VH and VL of the starting antibody: VH: QVQLVQSGGGLVKPGGSLRLSCAASGFTFSKSFMSWIRQAPGKGLEWVSDIDSKGSLTEYADFVKGRLTISRDNVKNSMYLHMNSLRVEDTAVYYCARDDFFGDVWGQGTLVTVSA VL: EIVMTQSPGTLSLSPGETATLSCRASQMEKSYALAWYQQRRGQAPRLLIYGEDHRFTDTPDRFRGSGSGTDFILTISRLEPEDFAVYYCQYSSIYTLTFGQGTKLEIK

Target, the toxin RelE from a toxin–antitoxin module (Parcubacteria group): MYKVFPSNQYRKSLKRVAQHKDFNVKKLDEIVLLLKNSEKLAPQYKDHELKGEYTGIRECHIQNDMLLLYRKEKDVLVLLLVDIGTHSYLFE

Co-folded model of the target and the binder:
């Protein structure tokens, strides 16, 4: 079981995203629990590794145009929550 | 090697202004979350402000809000704290820190003295 | 707002002894992380422990963090002369970024 560490970027981004009525925090909690327990995410989450300057970071989908960026440090069993937001917010 | 080198402190009168600088080397500054922390003489550590990697998200402690402005220049690999309307209680050593998850890299500290 | 209270304020021990430093949050948040920092006289703070119990790079294994919720402990076994310093905890959550007031570990 991985220990979850939210980054400061993630915390600021989550604070903004959580003000939206359409944001489903329950789905976020479910995904984080799956990742914490090293469970494979179902295909609908579109989990994949990012490339280029984001190498080492994985992306998955929480809901329509809402992405979680994360990284696992297997040697120390740490799940790093890197950022959260829309595609345009994260990558532009 | 990874380091943060600070400059820009000094003595100012109440109501005065200073700009503190924090120059980064040895890591990708443009992807780092950065913070300012201060320590009054003989006192503990106190969070002041932070800024995200793009410079779009900033936050300030209530006791400095409206008087201090954090900024960064990702081309020059530097972070700044613009200090205005300084008060005697702002006298402290100011540290910059790389703070993506926790403060894992710290600058050497810059003394700011606000005295009549 | 969350207040972090460290105890004791000052702890006087001899090299070779074990130090137990306490850090308590005034309330528990759902998502949080706690770190411990060491500050030697005249130096910037340095990270020792992150995520309550994970040693940072180059932190000797005699430093052990523990606790959860509102109560956190830093244990320093077999004290070395260089361990006599001030120790700060830092609590981080979505709404709160705060340091404890510090514990000074001084040589008896």
């Amino acid at each position: 079981m991985y220990k979850v560490f939210p980054s400061n970027q993630y915390r600021k981004s989550l604070k903004r995203v959580a003000q939206h009525k359409d944001f489903n925090v329950k789905k976020l909690d479910e995904i984080v629990l799956l990742l914490k327990n090293s469970e494979k995410l179902a295909p609908q989450y579109k989990d994949h590794e990012l490339k280029g300057e984001y190498t080492g970071i994985r992306e998955c989908h929480i809901q329509n145009d809402m992405l979680l960026l994360y990284r696992k440090e297997k040697d120390v069993l740490v799940l790093l929550l890197v950022d959260i937001g829309t595609h345009s917010y994260l990558f532009e | 090697q990874v380091q943060l080198v600070q400059s820009g402190g000094g003595l100012v009168k109440p109501g005065g202004s200073l700009r503190l600088s924090c120059a980064a080397s040895g890591f990708t500054f443009s992807k780092s979350f950065m913070s300012w922390i201060r320590q009054a003489p003989g006192k503990g550590l106190e969070w002041v402000s932070d800024i995200d990697s793009k410079g779009s998200l900033t936050e300030y402690a209530d006791f400095v809000k409206g008087r201090l402005t954090i900024s960064r220049d990702n081309v020059k690999n530097s972070m700044y704290l613009h200090m205005n309307s300084l008060r005697v209680e702002d006298t402290a050593v100011y540290y910059c820190a790389r703070d993506d998850f926790f403060g894992d890299v710290w600058g050497q500290g810059t003394l700011v003295t606000v005295s009549a | 707002e969350i207040v972090m209270t460290q105890s004791p304020g000052t702890l006087s021990l001899s090299p070779g002894e074990t130090a137990t430093l306490s850090c308590r949050a005034s309330q528990m948040e759902k998502s949080y992380a706690l770190a411990w920092y060491q500050q030697r006289r005249g130096q910037a703070p340095r990270l020792l422990i992150y995520g309550e119990d994970h040693r940072f790079t180059d932190t000797p294994d005699r430093f052990r963090g523990s606790g959860s919720g509102t109560d956190f402990i830093l244990t320093i076994s077999r004290l070395e002369p260089e361990d006599f310093a001030v120790y700060y905890c830092q609590y981080s959550s979505i709404y709160t970024l705060t340091f404890g007031q510090g514990t000074k570990l001084e040589i008896k």

No lab measurements stand behind this thread: the structures and the binding effects are all computational predictions. Numbering runs sequentially along each chain, so it won't match Kabat.

The site combines a helix rich in positive charge (target N8, Q9, R11, K12, L14, K15, R16) with a greasy strand surface (target F5, P6, V76, V78, L80) and K3 at its edge. In the starting model, VH covers much of the helix: D50 and E59 form salt bridges with target lysines, F33 rests on N8, Q9 and K12, and L57 covers R16. VH F101 reaches target P6, S7 and L80. VL Y50 and H54 sit over the strands, VL E52 pairs with K3, and VL CDR-L3 meets the helix around R11, L14 and K15.

## Variant 1: VH E59Y, VH D99Y, VL Y50F, VL S92D

This variant ranks far worse than the starting design, which stays the working design. Before the change, VH E59 in CDR-H2 makes salt bridges with target K12 and K15, VH D99 in CDR-H3 makes a backbone H-bond to N8, VL Y50 packs on F5, and VL S92 only grazes R11. Afterwards the model can't place the complex reliably, so there are no new contacts to read. One plausible factor is that tyrosine can't replace glutamate's negative charge beside two lysines, but four mutations came together.

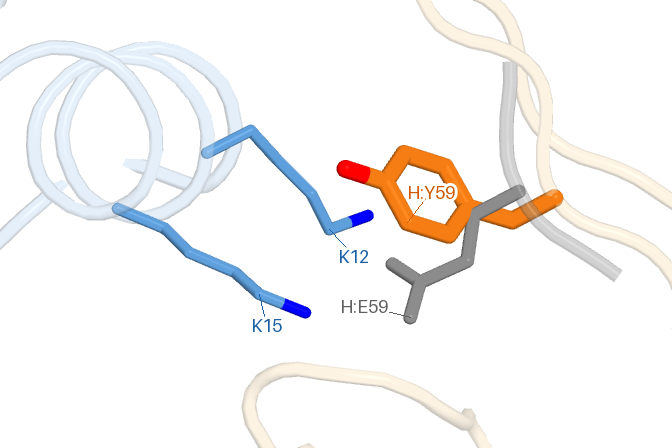
Close-up of VH E59Y near target K12 and K15, with the old side chain gray, the new one orange and the target's residues blue. Here and below, any dashes link polar atoms that lie close in one sampled model; the text follows the consensus of the predictions, so the two can differ.

## Variant 2: VH D52N, VH L57W, VH D99S, VH D100S

The prediction is a loss of affinity, and the working design is unchanged. In CDR-H2, VH L57 packs on target R16; W57 gives that up for an H-bond to Y89. VH N52 still only skims the target, near Q9 and Y89. In CDR-H3, S99 and S100 keep the backbone H-bonds to N8 that the aspartates made. VL G51 and D53 even gain contacts with K3. Losing the greasy cover over R16 may be part of the cost, though the set doesn't isolate it.

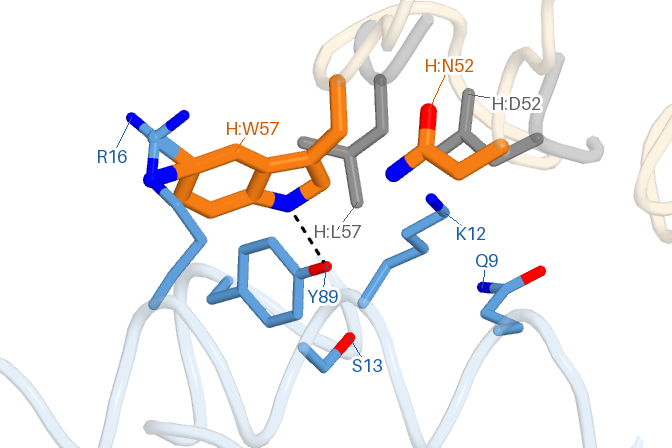
Close-up of VH L57W and D52N, with target Q9, K12, S13, R16 and Y89 drawn.

## Variant 3: VH L57V, VH F101W

Together these mutations are predicted to diminish binding, so the working design stands. VH V57 loses the packing on target R16 and makes only slight contact with K12. In CDR-H3, W101 still packs on S7 and L80 but no longer on P6. VL I94 also loses L14, while VL G51 and D53 pick up K3. Valine is smaller than leucine, which probably explains the lost reach to R16; how much the tryptophan adds is unclear.

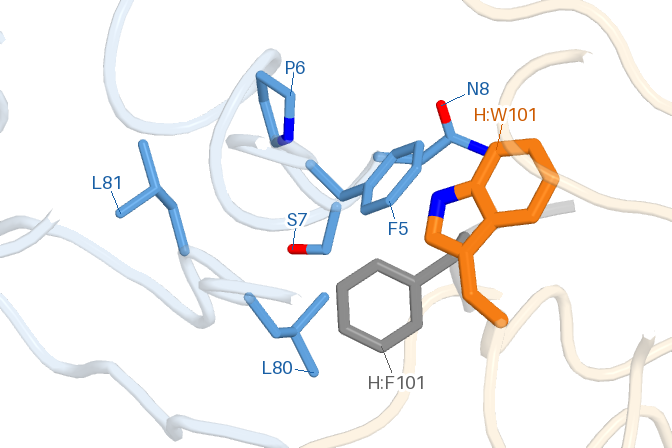
Close-up of VH F101W, with target F5, P6, S7, N8, L80 and L81 drawn.

## Variant 4: VH S53E, VH F102I, VL S93L, VL I94W

Here the predicted loss is large, and nothing is carried forward. In the working design, VL I94 packs on target L14 and K15, and VL S93 makes a backbone H-bond to R11, both from CDR-L3. VH S53 lies close to Q9, and VH F102 close to F5, with little contact from either. The variant yields no dependable placement. Tryptophan is much bulkier than isoleucine and may not fit at VL 94, but the contacts can't confirm that.

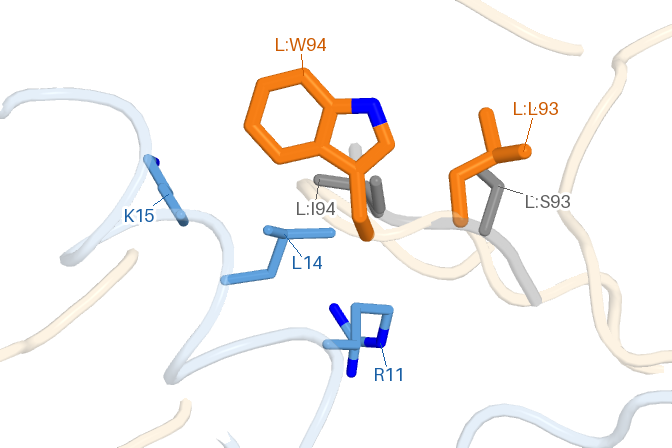
Close-up of VL I94W and S93L, with target R11, L14 and K15 drawn.

## Variant 5: VH S53N, VH F101Y, VH F102Y, VL I94L

This one also ranks far worse, and the working design stays put. VH Y101 gains a backbone H-bond to target N8 and keeps S7 and L80, but gives up P6. VH Y102 moves from the edge of F5 to the edge of N8, and VH N53 has no steady contact. VL L94 keeps L14 but loses K15. Elsewhere, VH K54 loses an H-bond to the backbone of L90, and VL H54 loses one to the backbone of V76. These scattered losses fit the direction of the result, but don't say which mutation drives it.

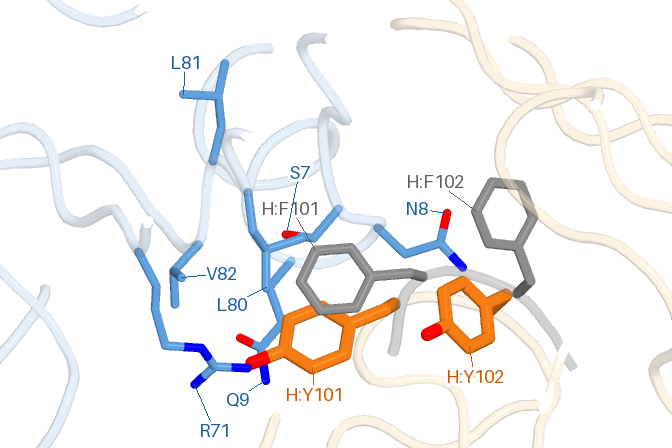
Close-up of VH F101Y and F102Y, with target S7, N8, Q9, R71, L80, L81 and V82 drawn.

## Variant 6: VH F33Y, VL E52R

Predicted affinity decreases, so both mutations are dropped. VH Y33 in CDR-H1 packs on target N8, Q9 and K12 just as F33 did. The clearer change is in CDR-L2, where VL E52 had a salt bridge with K3 and R52 now puts a second positive charge beside it. VL D53 picks up a salt bridge with K3, while VL I94 loses K15. Repulsion between R52 and K3 is the likeliest reason.

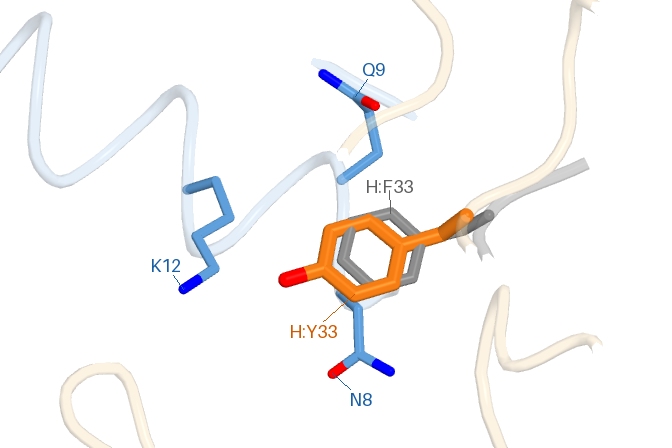
Close-up of VH F33Y, with target N8, Q9 and K12 drawn.

## Variant 7: VH F33H, VH S53T, VH F101Y, VL S31Y

This variant ranks better, and all four mutations enter the working design. VH T53 turns a marginal contact into packing on target Q9 plus a backbone H-bond to it. VH Y101 packs on F5, S7 and L80 and gains a backbone H-bond to N8. VL Y31 in CDR-L1, where serine hardly reached P6, now packs on V4, P6 and V32. VH H33 keeps N8 and K12 but drops Q9. VH D50 and E59 both add salt bridges with R11, against a few losses around VH K54, VL H54 and VL I94. The larger aromatic at VL 31 probably helps by covering greasy surface, but the gain belongs to the set.

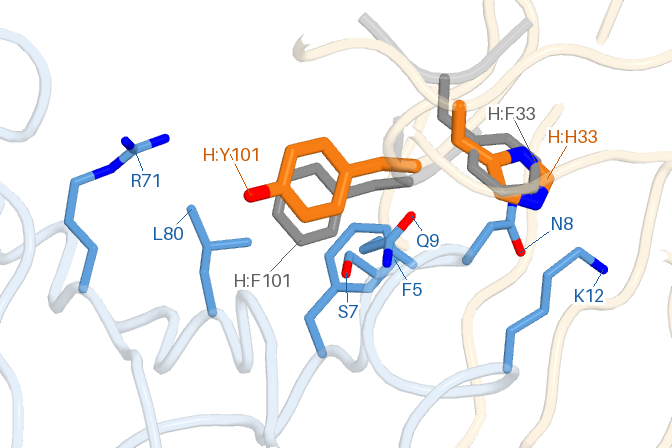
Close-up of VH F101Y and F33H, with target F5, S7, N8, Q9, K12, R71 and L80 drawn.

## Variant 8: VH L57M, VL Y95E

The ranking is essentially unchanged, so the working design keeps L57 and Y95. VH M57 packs on target K12 and R16, exactly as leucine does. VL E95 sits near K15 without firm contact, much as tyrosine did. VH D52 gains K12 and VL H54 gains V78, while VL I94 loses L14. Leucine and methionine are both greasy and similar in size, which fits the flat result.

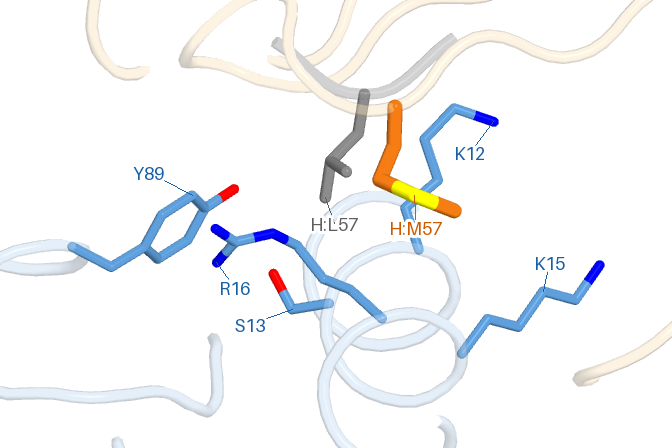
Close-up of VH L57M, with target K12, S13, K15, R16 and Y89 drawn.

## Variant 9: VH D50E, VL H54V

The pair is predicted to diminish binding and isn't kept. Oddly, both new side chains hold their contacts: VH E50 keeps its salt bridges with target R11 and K12, and VL V54 still packs on V76. The losses are elsewhere: VH K54 leaves Y89, VH E59 loses R11, and VL Y31 loses P6. VL G51 gains a backbone H-bond to K3. Glutamate's extra length may unsettle its neighbours, but the contacts don't settle the matter.

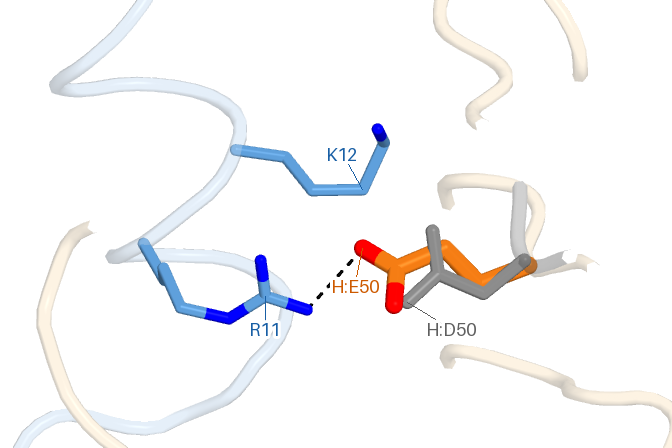
Close-up of VH D50E, with target R11 and K12 drawn.

## Variant 10: VH D99I, VL I94L, VL Y95D, VL L97Y

Predicted binding weakens, and the working design holds. VL D95 gains a salt bridge with target K15, and VH I99 keeps the backbone H-bond to N8. But VL L94 packs only on K15, where I94 covered P6, Y10 and L14 and made a backbone H-bond to K15. VL Y97 barely meets N8, where L97 packed on both N8 and R11. On the VH side, T53 swaps its backbone H-bond to Q9 for an H-bond to Y89. The likely cost is thinner greasy packing from CDR-L3, which one new charge pair doesn't offset.

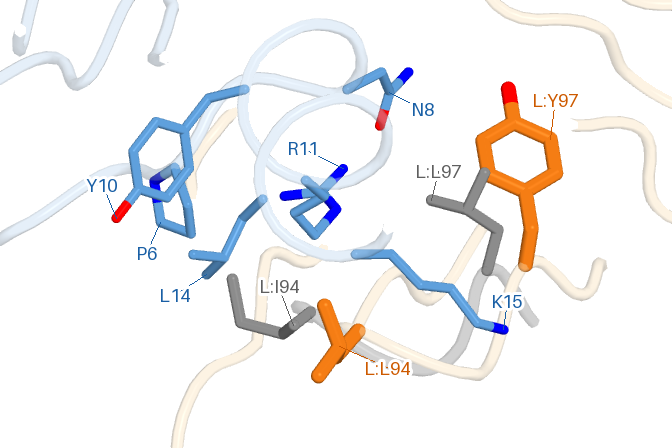
Close-up of VL I94L and L97Y, with target P6, N8, Y10, R11, L14 and K15 drawn.

## Variant 11: VH H33A, VH D99S, VH Y101L, VL K30L

This set ranks worse, and none of it is retained. VH A33 has little left to touch near target N8. VH L101 still packs on F5, S7 and L80 but loses the backbone H-bond to N8, while VH S99 keeps its own. VL L30 in CDR-L1 gives up the salt bridge that K30 made with D29. The loss of that charge pair and of histidine's bulk probably both count; their shares can't be separated.

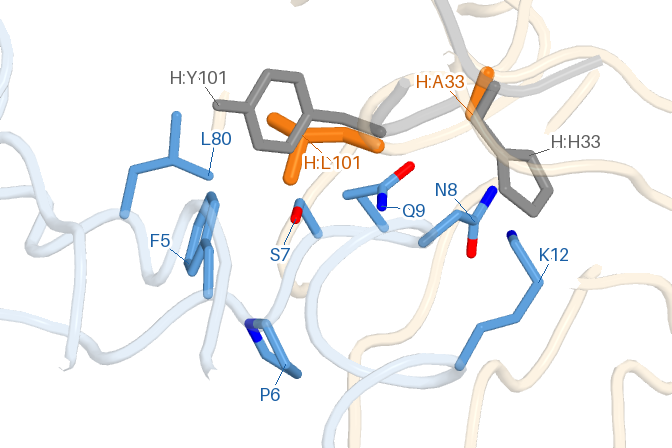
Close-up of VH Y101L and H33A, with target F5, P6, S7, N8, Q9, K12 and L80 drawn.

## Variant 12: VH L57Y, VH Y101F, VL Y31E, VL S93R

Predicted affinity drops, so the working design remains. VH Y57 keeps target K12 and R16 and adds Y89. VH F101 keeps the backbone H-bond to N8 and trades S7 for P6. VL R93 gains a backbone H-bond to R11. VL E31, however, loses the packing on V4, P6 and V32, and VH E59 loses its salt bridge with R11. A charged glutamate suits that greasy patch poorly, which is the most plausible reason.

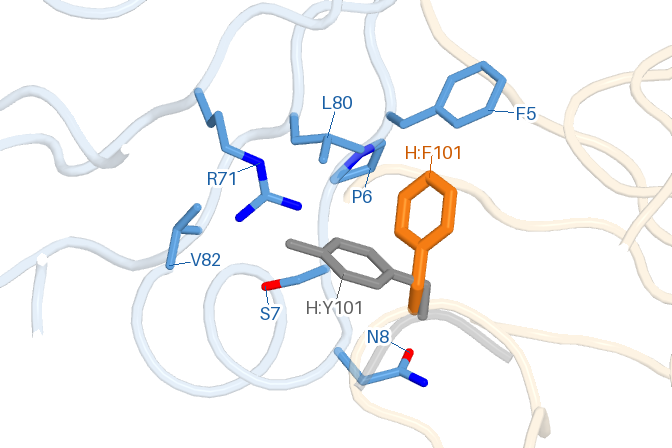
Close-up of VH Y101F, with target F5, P6, S7, N8, R71, L80 and V82 drawn.

## Variant 13: VH D99S, VL H54F

This pair is predicted to boost binding and becomes part of the working design. VL F54 in CDR-L2 packs on target V76 and V78, where H54 reached only V76. VH S99 keeps the backbone H-bond to N8, so that contact doesn't need the aspartate side chain. VH K31 gains packing on target Y54, and VH D100 on N8. In exchange, VH D50 and E59 lose their salt bridges with R11. Phenylalanine is greasier than histidine and should suit two valines better, though D99S may contribute.

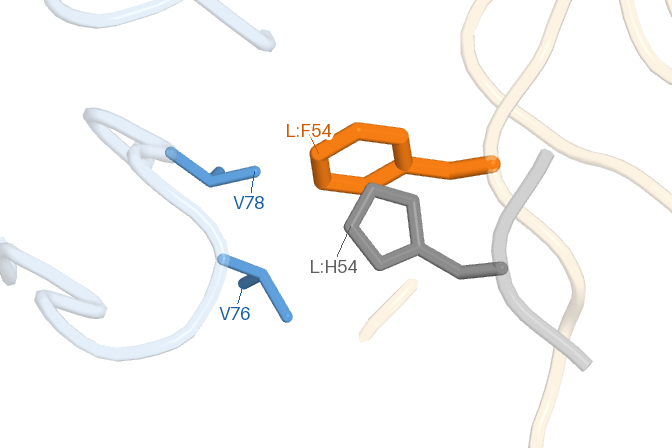
Close-up of VL H54F, with target V76 and V78 drawn.

## Variant 14: VH Y101N, VL G51E, VL F54R, VL S93P

The predicted loss is large, and the working design is untouched. There, VH Y101 packs on target F5, E73, V78 and L80, VL F54 packs on V76 and V78, and VL G51 makes a backbone H-bond to K3. VL S93 hardly touches R11. With all four changed, the model finds no trustworthy placement. Putting polar asparagine and charged arginine where aromatics covered greasy strands is a likely reason.

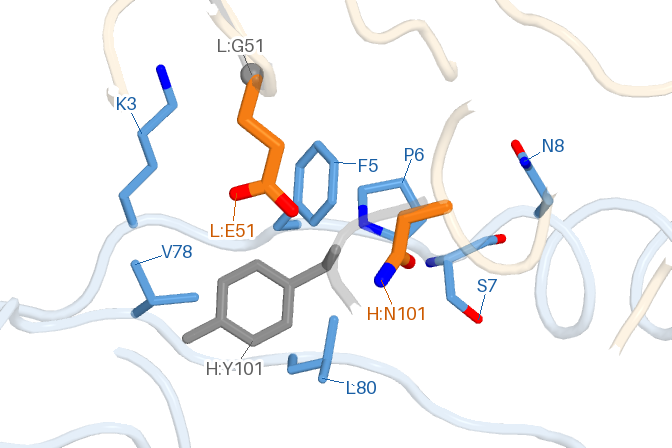
Close-up of VH Y101N and VL G51E, with the variant laid onto the earlier design's pose and target K3, F5, P6, S7, N8, V78 and L80 drawn.

## Variant 15: VH H33W, VH T53N, VH E59Y, VL Y32I

This set ranks far worse and isn't adopted. In the working design, VH H33 packs on target N8 and Q9, VH T53 packs on Q9 and makes a backbone H-bond to it, and VH E59 has a salt bridge with K15. VL Y32 only brushes P6. The variant has no reliable pose to compare. Losing the negative charge facing K15 probably hurts, but the other mutations may matter as much.

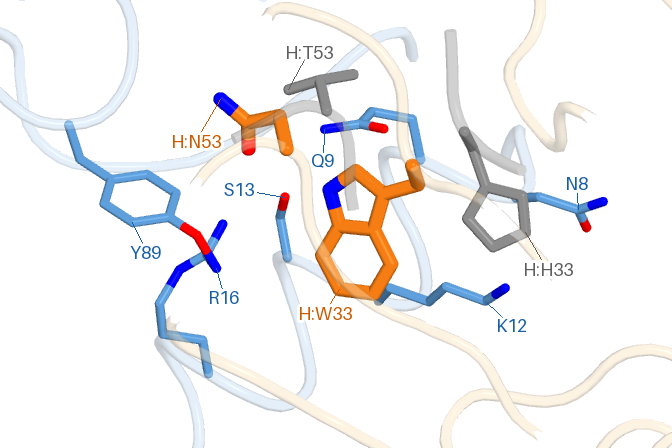
Close-up of VH H33W and T53N, with target N8, Q9, K12, S13, R16 and Y89 drawn.

## Where the design ends up

The best design is the one from variant 13, carrying VH F33H, S53T, D99S and F101Y with VL S31Y and H54F. It ranks far better than the start, and its modelled interface is confident.

Final VH and VL: VH: QVQLVQSGGGLVKPGGSLRLSCAASGFTFSKSHMSWIRQAPGKGLEWVSDIDTKGSLTEYADFVKGRLTISRDNVKNSMYLHMNSLRVEDTAVYYCARSDYFGDVWGQGTLVTVSA VL: EIVMTQSPGTLSLSPGETATLSCRASQMEKYYALAWYQQRRGQAPRLLIYGEDFRFTDTPDRFRGSGSGTDFILTISRLEPEDFAVYYCQYSSIYTLTFGQGTKLEIK

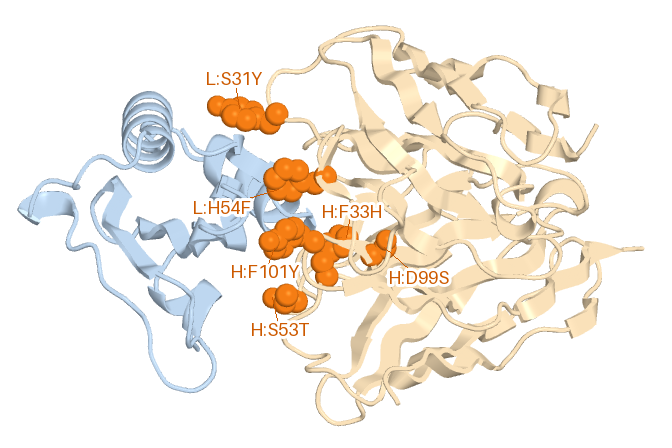
The whole final complex, with the target pale blue, the binder pale orange and the side chains that differ from the start shown as orange spheres.

## What this target wants from a binder

The predictions favor negative charge against the helix. VH D50 and E59 face target K12 and K15, and both sets containing E59Y lose heavily. VL E52 does the same job at K3, where arginine looks unfavorable. VL K30 is the reverse case, a positive charge answering target D29.

Over the strands, they favor greasy and aromatic side chains. VL 54 looks best as phenylalanine, and the set with arginine there collapses. VL 31 suits tyrosine better than glutamate. VH 101 seems to want an aromatic: tyrosine is in the best design but also in one poor set, and the sets with leucine or asparagine rank lower.

VH 57 wants a medium-sized greasy residue. Leucine and methionine look interchangeable, while valine, tryptophan and tyrosine appear only in weaker sets. VH T53 reaches target Q9 well, whereas asparagine and glutamate there come only with large losses. At VL 94, isoleucine outlasts leucine and tryptophan. VH 99 can be serine, since its contact with N8 comes from the backbone.

Avoid stripping acids that face the lysines, adding positive charge near K3, or putting polar groups over the strands. Most mutations were tested in groups, so treat these as leanings at single positions, not proof.